The binder covers a largely helical face of an XRE family transcriptional regulator from Bacillota, where a hydrophobic patch and its neighbouring loops are bordered by charged side chains. The binder is a nanobody, and each chain is numbered sequentially, without an antibody numbering scheme. All structures and binding effects here are computed, not measured.

Target sequence: MSELLGRRLRALRRLKRLTQHDLASEVGISVSMLSTIERGSKYPRVDLIKKFARVLDVPLEDLFVLPENNVAKHS

Starting nanobody: EVKLVESGGGLVQPGGSLRLSCAASGFTISNYYMGWYRQTPGKQRDLVADILTPRYINYGDSVKGRFTISRDNTKNTVYLQMNSLKPEDTAVYYCAATELTRSQKDYWGQGTQVTVSS

Predicted starting complex, target first:
């Protein structure tokens, strides 16, 4: 389940031309932990997700795929 | 006016169950990251569970397997089913909602007391 978030984080990080070291340092975690999250092996708590969104300069919603079970996105 | 109102707290014996409810008004929870937190005196608020969709759920390590978070967007309400309660679960439980926007604004309820004691 966390694989979608991890791939999104990696894609956005690379788009912003940040290394794993850069992003991990900015959000206050180890590079190893960031790698684990990007691979989808760990789903981070919302407080860490908020930090990712701020550092990557995107709305929080951009980190998620909200197609079906979230009542058609509008809601 | 944005409001979160928790209910369902109370006194329960060890091994018992409680179901907390968080009713939201002034906004629609469907586009919010919802969560339950708890706080004991002298400590920071600790994550109990958060939920965006059934696909995106987190639990605190000490409550995994005993507590279940759920949301009912048609009733604009989030629930926390608490089973196998222990004295260590005693705390004030807070509902929280986080905007999915750049602002990431948090809204908090006033809390409901849960006491687990013989």
């Amino acid at each position: 389940m966390s694989e979608l978030l991890g791939r999104r984080l990696r894609a956005l990080r690379r788009l912003k031309r940040l290394t794993q070291h850069d992003l991990a340092s900015e959000v206050g975690i180890s590079v190893s932990m960031l790698s684990t999250i990007e691979r989808g092996s760990k789903y981070p708590r919302v407080d860490l997700i908020k930090k990712f969104a701020r550092v990557l300069d995107v709305p929080l919603e951009d980190l998620f795929v909200l197609p079906e079970n979230n009542v058609a996105k509008h809601s | 006016e944005v409001k979160l109102v928790e209910s369902g707290g109370g006194l329960v014996q060890p091994g018992g169950s409680l179901r907390l409810s968080c009713a939201a008004s002034g906004f629609t929870i469907s586009n919010y990251y919802m969560g339950w937190y708890r706080q004991t005196p002298g400590k920071q608020r600790d994550l109990v569970a958060d939920i965006l969709t059934p696909r995106y759920i987190n639990y605190g390590d000490s409550v995994k397997g005993r507590f279940t978070i759920s949301r009912d967007n048609t009733k604009n309400t989030v629930y926390l089913q608490m089973n196998s309660l222990k004295p260590e679960d005693t705390a004030v439980y807070y509902c929280a909602a986080t905007e999915l926007t750049r602002s990431q604004k948090d809204y908090w309820g006033q809390g409901t007391q849960v006491t687990v004691s013989s």

In the starting model, our first template, Y33 of CDR1 lies against target V46, I49 and F64, while L52 and Y56 of CDR2 also meet F64. CDR3 runs along the target's D57 to E61 stretch and reaches its basic residues K50 and R54.

## Variant 1: positions 56 and 106

With Y56->N in CDR2 and D106->L in CDR3, the design ranks far worse. In the template, Y56 rests on target Y43 and F64, and D106 forms a salt bridge with target K50. The variant cannot be placed reliably, so its contacts are unknown. Losing either the ring or the charge could be responsible.

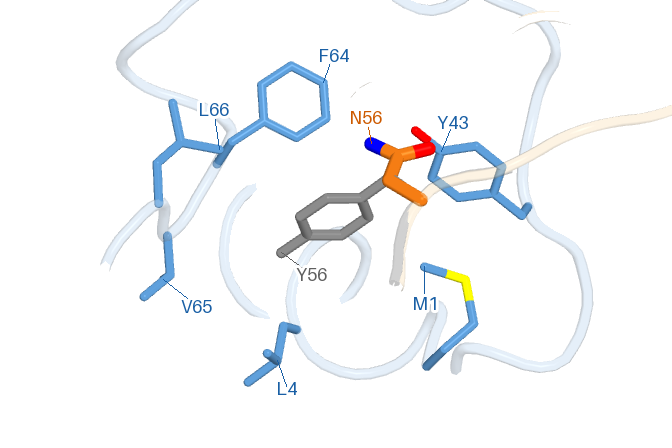
Y56->N laid onto the template's pose near target Y43 and F64, with the old side chain gray, the new one orange and target residues blue. Dashes in these pictures mark polar contacts in a single prediction; some don't hold up in repeat predictions, and the text doesn't count them.

## Variant 2: positions 52 and 56

L52->W and Y56->A, both in CDR2, weaken the modelled interaction. L52 touches target F64 and L66, whereas W52 keeps only F64. A56 loses F64 and just grazes target Y43, and the binder moves. A larger ring at 52 apparently cannot make up for the one removed at 56, though it may also do harm itself.

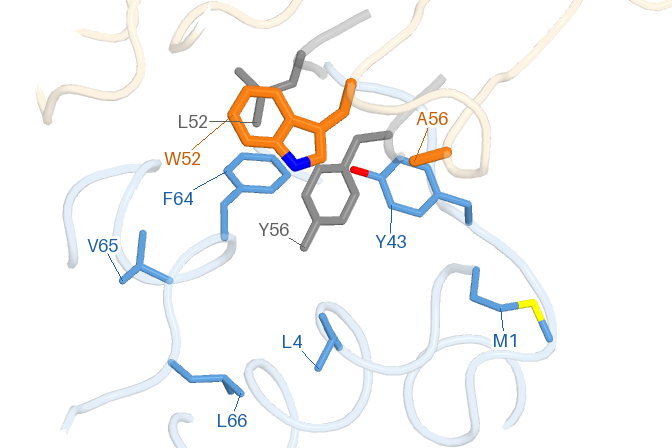
L52->W and Y56->A beside target Y43, F64 and L66.

## Variant 3: position 33

Y33->W in CDR1 ranks worse. Tryptophan keeps the hydrophobic contacts with target V46, I49 and F64 and adds L60, but gives up tyrosine's hydrogen bond to target Y43. Binder L47 and N58 also leave target R45, and binder D50 loses its hydrogen bond to the V46 backbone. The bigger ring seems to fit at its neighbours' expense.

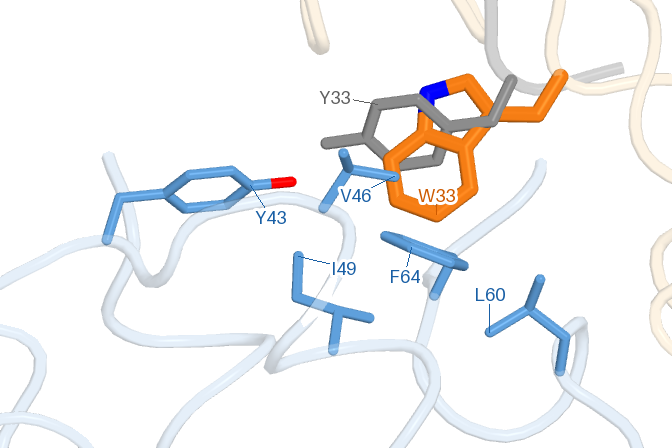
Y33->W among target Y43, V46, I49, L60 and F64.

## Variant 4: positions 31 and 33

Combining N31->G and Y33->F in CDR1 leaves the ranking about level, and the template is kept. N31 only brushes target N70, and glycine has no lasting contact. F33 holds target V46 and F64 without the I49 contact or the hydrogen bond to Y43. This suggests that the ring matters more than its hydroxyl, unless the glycine masks a cost.

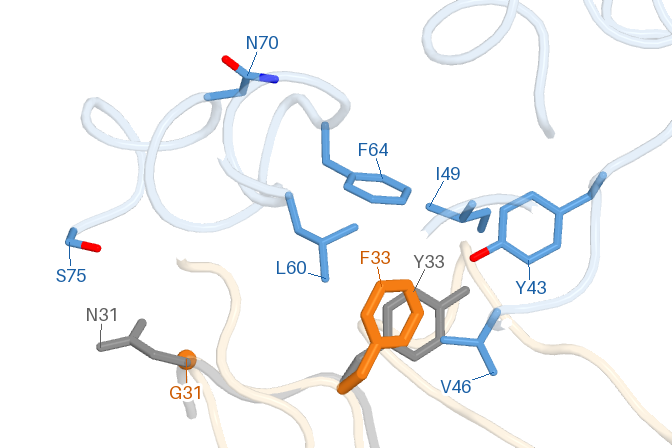
N31->G and Y33->F with target Y43, V46, F64 and N70.

## Variant 5: position 104

Q104->G in CDR3 makes little difference to the modelled interaction and is not carried forward. Glutamine lies along target K50 and R54, hydrogen bonding to the backbone of the first and to the second as well. Glycine instead bonds to K50 through its own backbone, and binder T101 gains a main-chain hydrogen bond with target L60. These new bonds may offset the missing side chain.

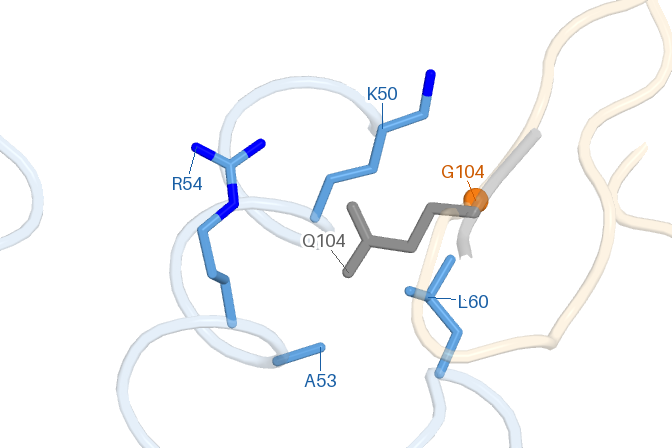
Q104->G next to target K50, A53, R54 and L60.

## Variant 6: position 33

The modelled interaction gets much weaker with Y33->L. Of tyrosine's target partners, Y43, V46, I49 and F64, leucine retains only V46, and the binder settles differently. New contacts elsewhere, such as binder L100 with target F64, do not rescue it. Hydrophobicity alone appears insufficient here, probably because leucine lacks the reach and flat face of a ring.

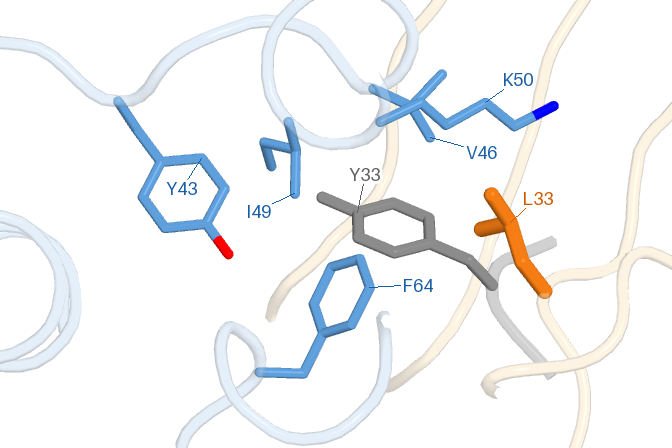
Y33->L with target Y43, V46, I49 and F64.

## Variant 7: position 106

On its own, D106->Y ranks far worse. It removes the carboxylate that pairs with target K50, and no dependable bound arrangement emerges. The salt bridge looks important, although the ring's bulk may add to the damage. Loss of this charge could also account for variant 1.

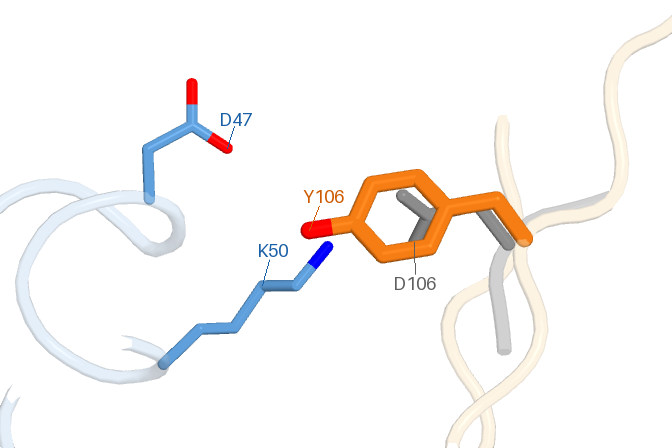
D106->Y laid onto the template's pose beside target D47 and K50.

## Variant 8: positions 55 and 58

Two CDR2 replacements, R55->W and N58->W, strengthen the modelled interaction, and this variant becomes the template. Position 55 trades a salt bridge with target E68 for contact with target M1. W58 keeps asparagine's contacts with target Y43 and R45 and adds P44. Both rings offer more nonpolar surface, but this pair alone cannot tell us which helps.

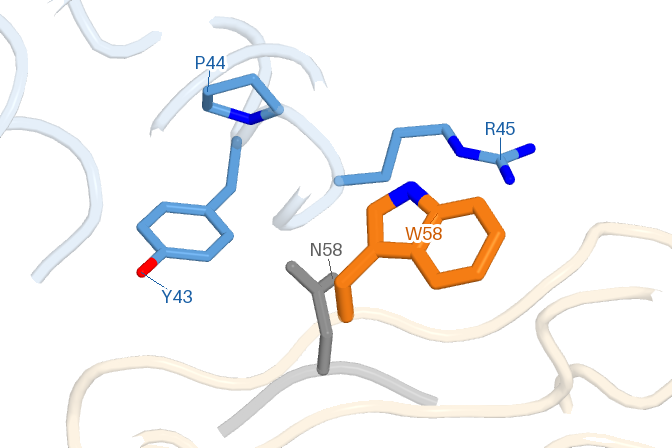
N58->W against target Y43, P44 and R45.

## Variant 9: positions 31 and 33

N31->L together with Y33->K ranks far below the new template. N31 has no persistent partner, while Y33 hydrogen bonds to target Y43 and covers V46, I49 and F64. The variant's placement is too uncertain to read contacts from. A charge in place of a ring on this hydrophobic patch is the likelier cause, though it is not isolated.

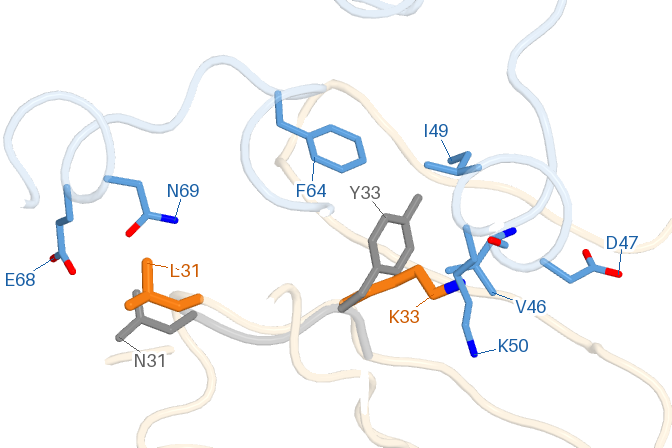
N31->L and Y33->K laid onto the template's pose near target V46, I49 and F64.

## Variant 10: position 58

W58->N restores the original asparagine and ranks better, giving the next template. N58 touches only target Y43, where tryptophan also reached P44 and R45. Elsewhere, binder framework residue D46 gains a salt bridge with target R45, and the binder's Q104 backbone bonds to target K50, while binder D50 leaves target V46 and Y33 leaves target I49. The smaller residue may let the binder seat more favorably.

Only R55->W now separates the template from the start, so that replacement accounts for the net predicted gain. Here W55 lies against target L4 and P67.

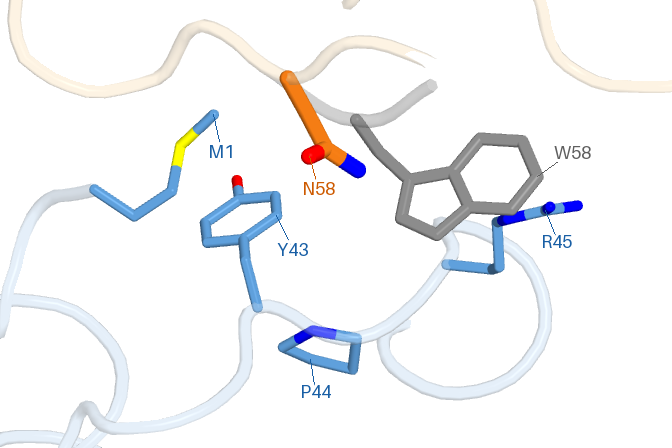
W58->N beside target Y43, P44 and R45.

## Variant 11: positions 54 and 56

P54->A and Y56->G in CDR2 greatly weaken the modelled interaction. Neither residue at 54 holds a target contact. Y56, however, now touches target L4, L5, Y43 and F64 and hydrogen bonds to the V65 backbone. Glycine scarcely reaches Y43, and the binder is displaced. The missing ring is the natural explanation, but removing a proline and adding a glycine could also loosen the loop.

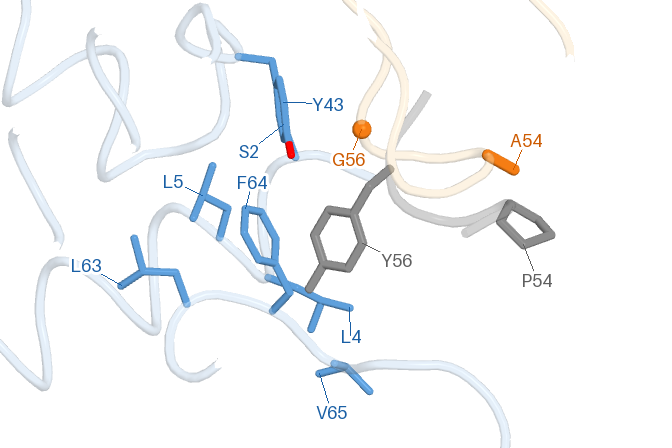
P54->A and Y56->G with target L4, L5, Y43, F64 and V65.

## Variant 12: position 104

With Q104->V, the design ranks far worse. Valine still touches target K50 but loses the hydrogen bonds with it and all contact with R54. The salt bridge from binder D46 to target R45 goes too. Since glycine is tolerated in the earlier template, side-chain loss alone is an unlikely explanation. Branched valine may also hinder the backbone bond that glycine makes.

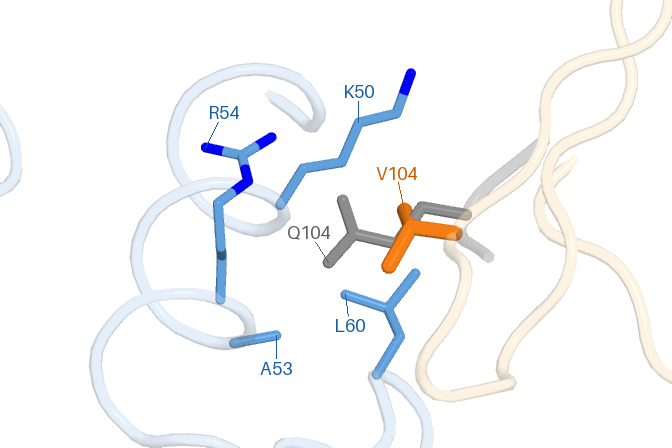
Q104->V facing target K50, A53 and R54.

## Variant 13: positions 58 and 101

Pairing N58->L in CDR2 with T101->M in CDR3 makes the modelled interaction far weaker. In the template, N58 rests against target Y43, and T101 only skims target P59 and L60. The variant has no trustworthy placement, and those modest contacts do not explain so large a drop.

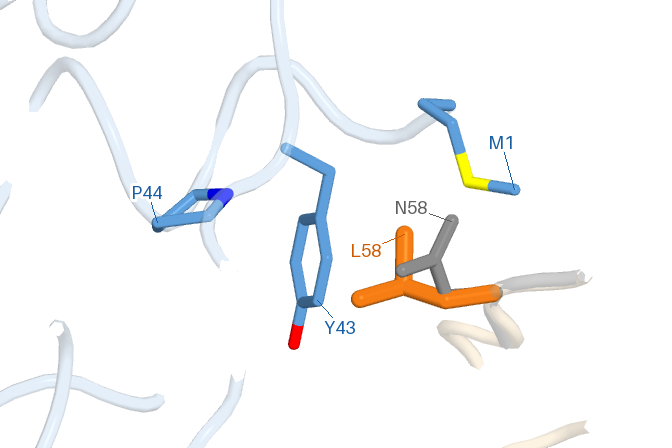
N58->L laid onto the template's pose near target M1, Y43 and P44.

## Variant 14: position 33

Y33->G ranks much worse. Glycine keeps neither the hydrogen bond to target Y43 nor the contacts with V46 and F64. The losses spread to CDR2, where L52 leaves target L66 and Y56 loses target L4 and V65. The ring at 33 therefore seems to support the neighbouring interface as well as its own patch.

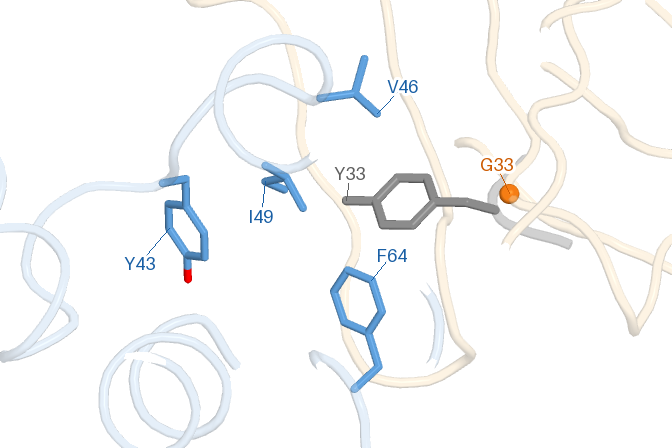
Y33->G with target Y43, V46, I49 and F64.

## Variant 15: positions 99 and 102

E99->D and R102->K, both charge-preserving replacements in CDR3, weaken the modelled interaction sharply. E99 makes only glancing contact with target L60. R102 forms a salt bridge with target D57, hydrogen bonds to its backbone and lies over V58 and P59. No reliable complex is predicted for the variant. Lysine may be unable to reproduce the bonding of arginine's flat guanidinium group, though the shorter acid could also disturb the loop.

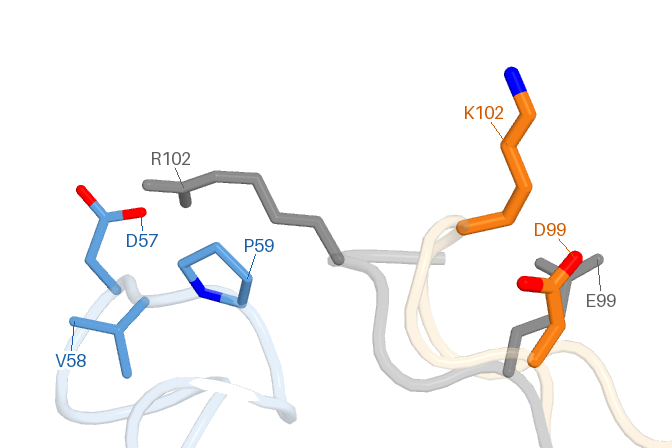
E99->D and R102->K laid onto the template's pose by target D57, V58 and P59.

## Variant 16: position 59

Y59->L in CDR2 ranks worse. Neither side chain stays in touch with the target, so direct contacts do not explain the result. Binder D46 does lose target R45, Y56 loses target L4, and the Q104 backbone loses its bond to target K50. The tyrosine may help shape the binding surface from within the nanobody.

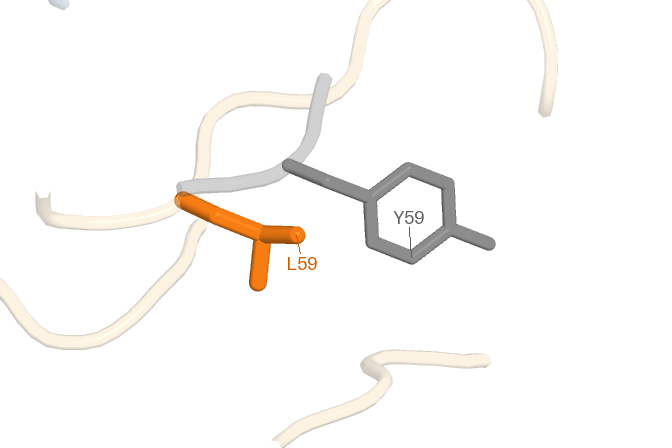
Y59->L, with no target residue close enough to be drawn.

## Variant 17: positions 58 and 104

The modelled interaction becomes much weaker with N58->Y and Q104->K. Y58 keeps target Y43 and adds R45. K104 touches target K50 but loses R54 and glutamine's hydrogen bonds, while bringing a positive charge to an already basic spot. Repulsion is plausible, but so is a cost from bulk at 58, given that asparagine outranks tryptophan there.

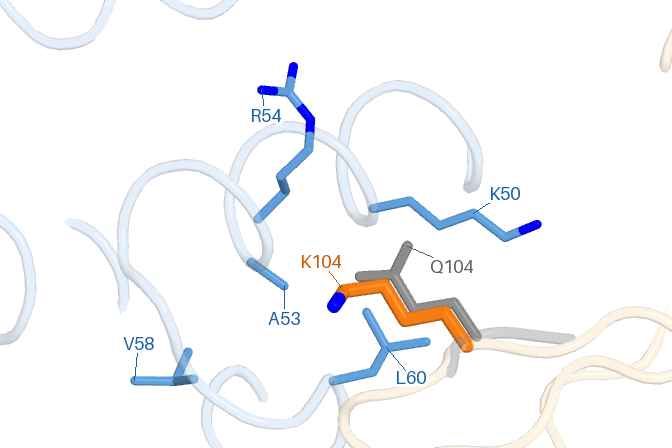
Q104->K near target K50, A53 and R54.

## The final design

The best design overall is variant 10, which differs from the start only by R55->W. It ranks better than the starting nanobody, and its interface is predicted with moderate confidence.

Final sequence: EVKLVESGGGLVQPGGSLRLSCAASGFTISNYYMGWYRQTPGKQRDLVADILTPWYINYGDSVKGRFTISRDNTKNTVYLQMNSLKPEDTAVYYCAATELTRSQKDYWGQGTQVTVSS

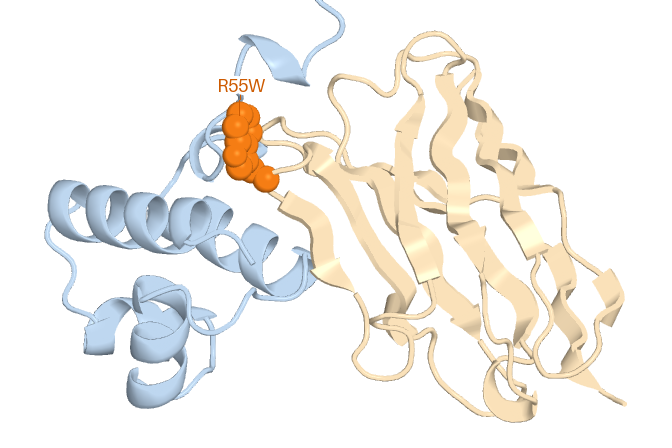
The whole final complex, with the target pale blue, the binder pale orange and the side chain from R55->W as orange spheres.

## What this target wants

At the hydrophobic centre, the predictions favor a six-membered aromatic ring at binder position 33, over target V46 and F64. Tyrosine suits it and phenylalanine appears tolerated, whereas tryptophan ranks worse and leucine or glycine far worse. Nearby, they favor tryptophan over arginine at 55, against target L4 and P67. Binder Y56 also looks worth keeping, although it is never replaced alone.

At the charged rim, the models favor an acid at binder 106 for target K50 and, less certainly, arginine at 102 for target D57. Position 104 does best when it can hydrogen bond with K50, as glutamine and glycine do. Binder L100 pairs with the backbone of target L60 and E61, but its side-chain preference is untested.

The predictions argue against stripping the aromatic rings, putting valine or probably lysine at 104, and enlarging N58 just to add contacts. They also favor leaving binder Y59 in place, even though it has no lasting contact with the target.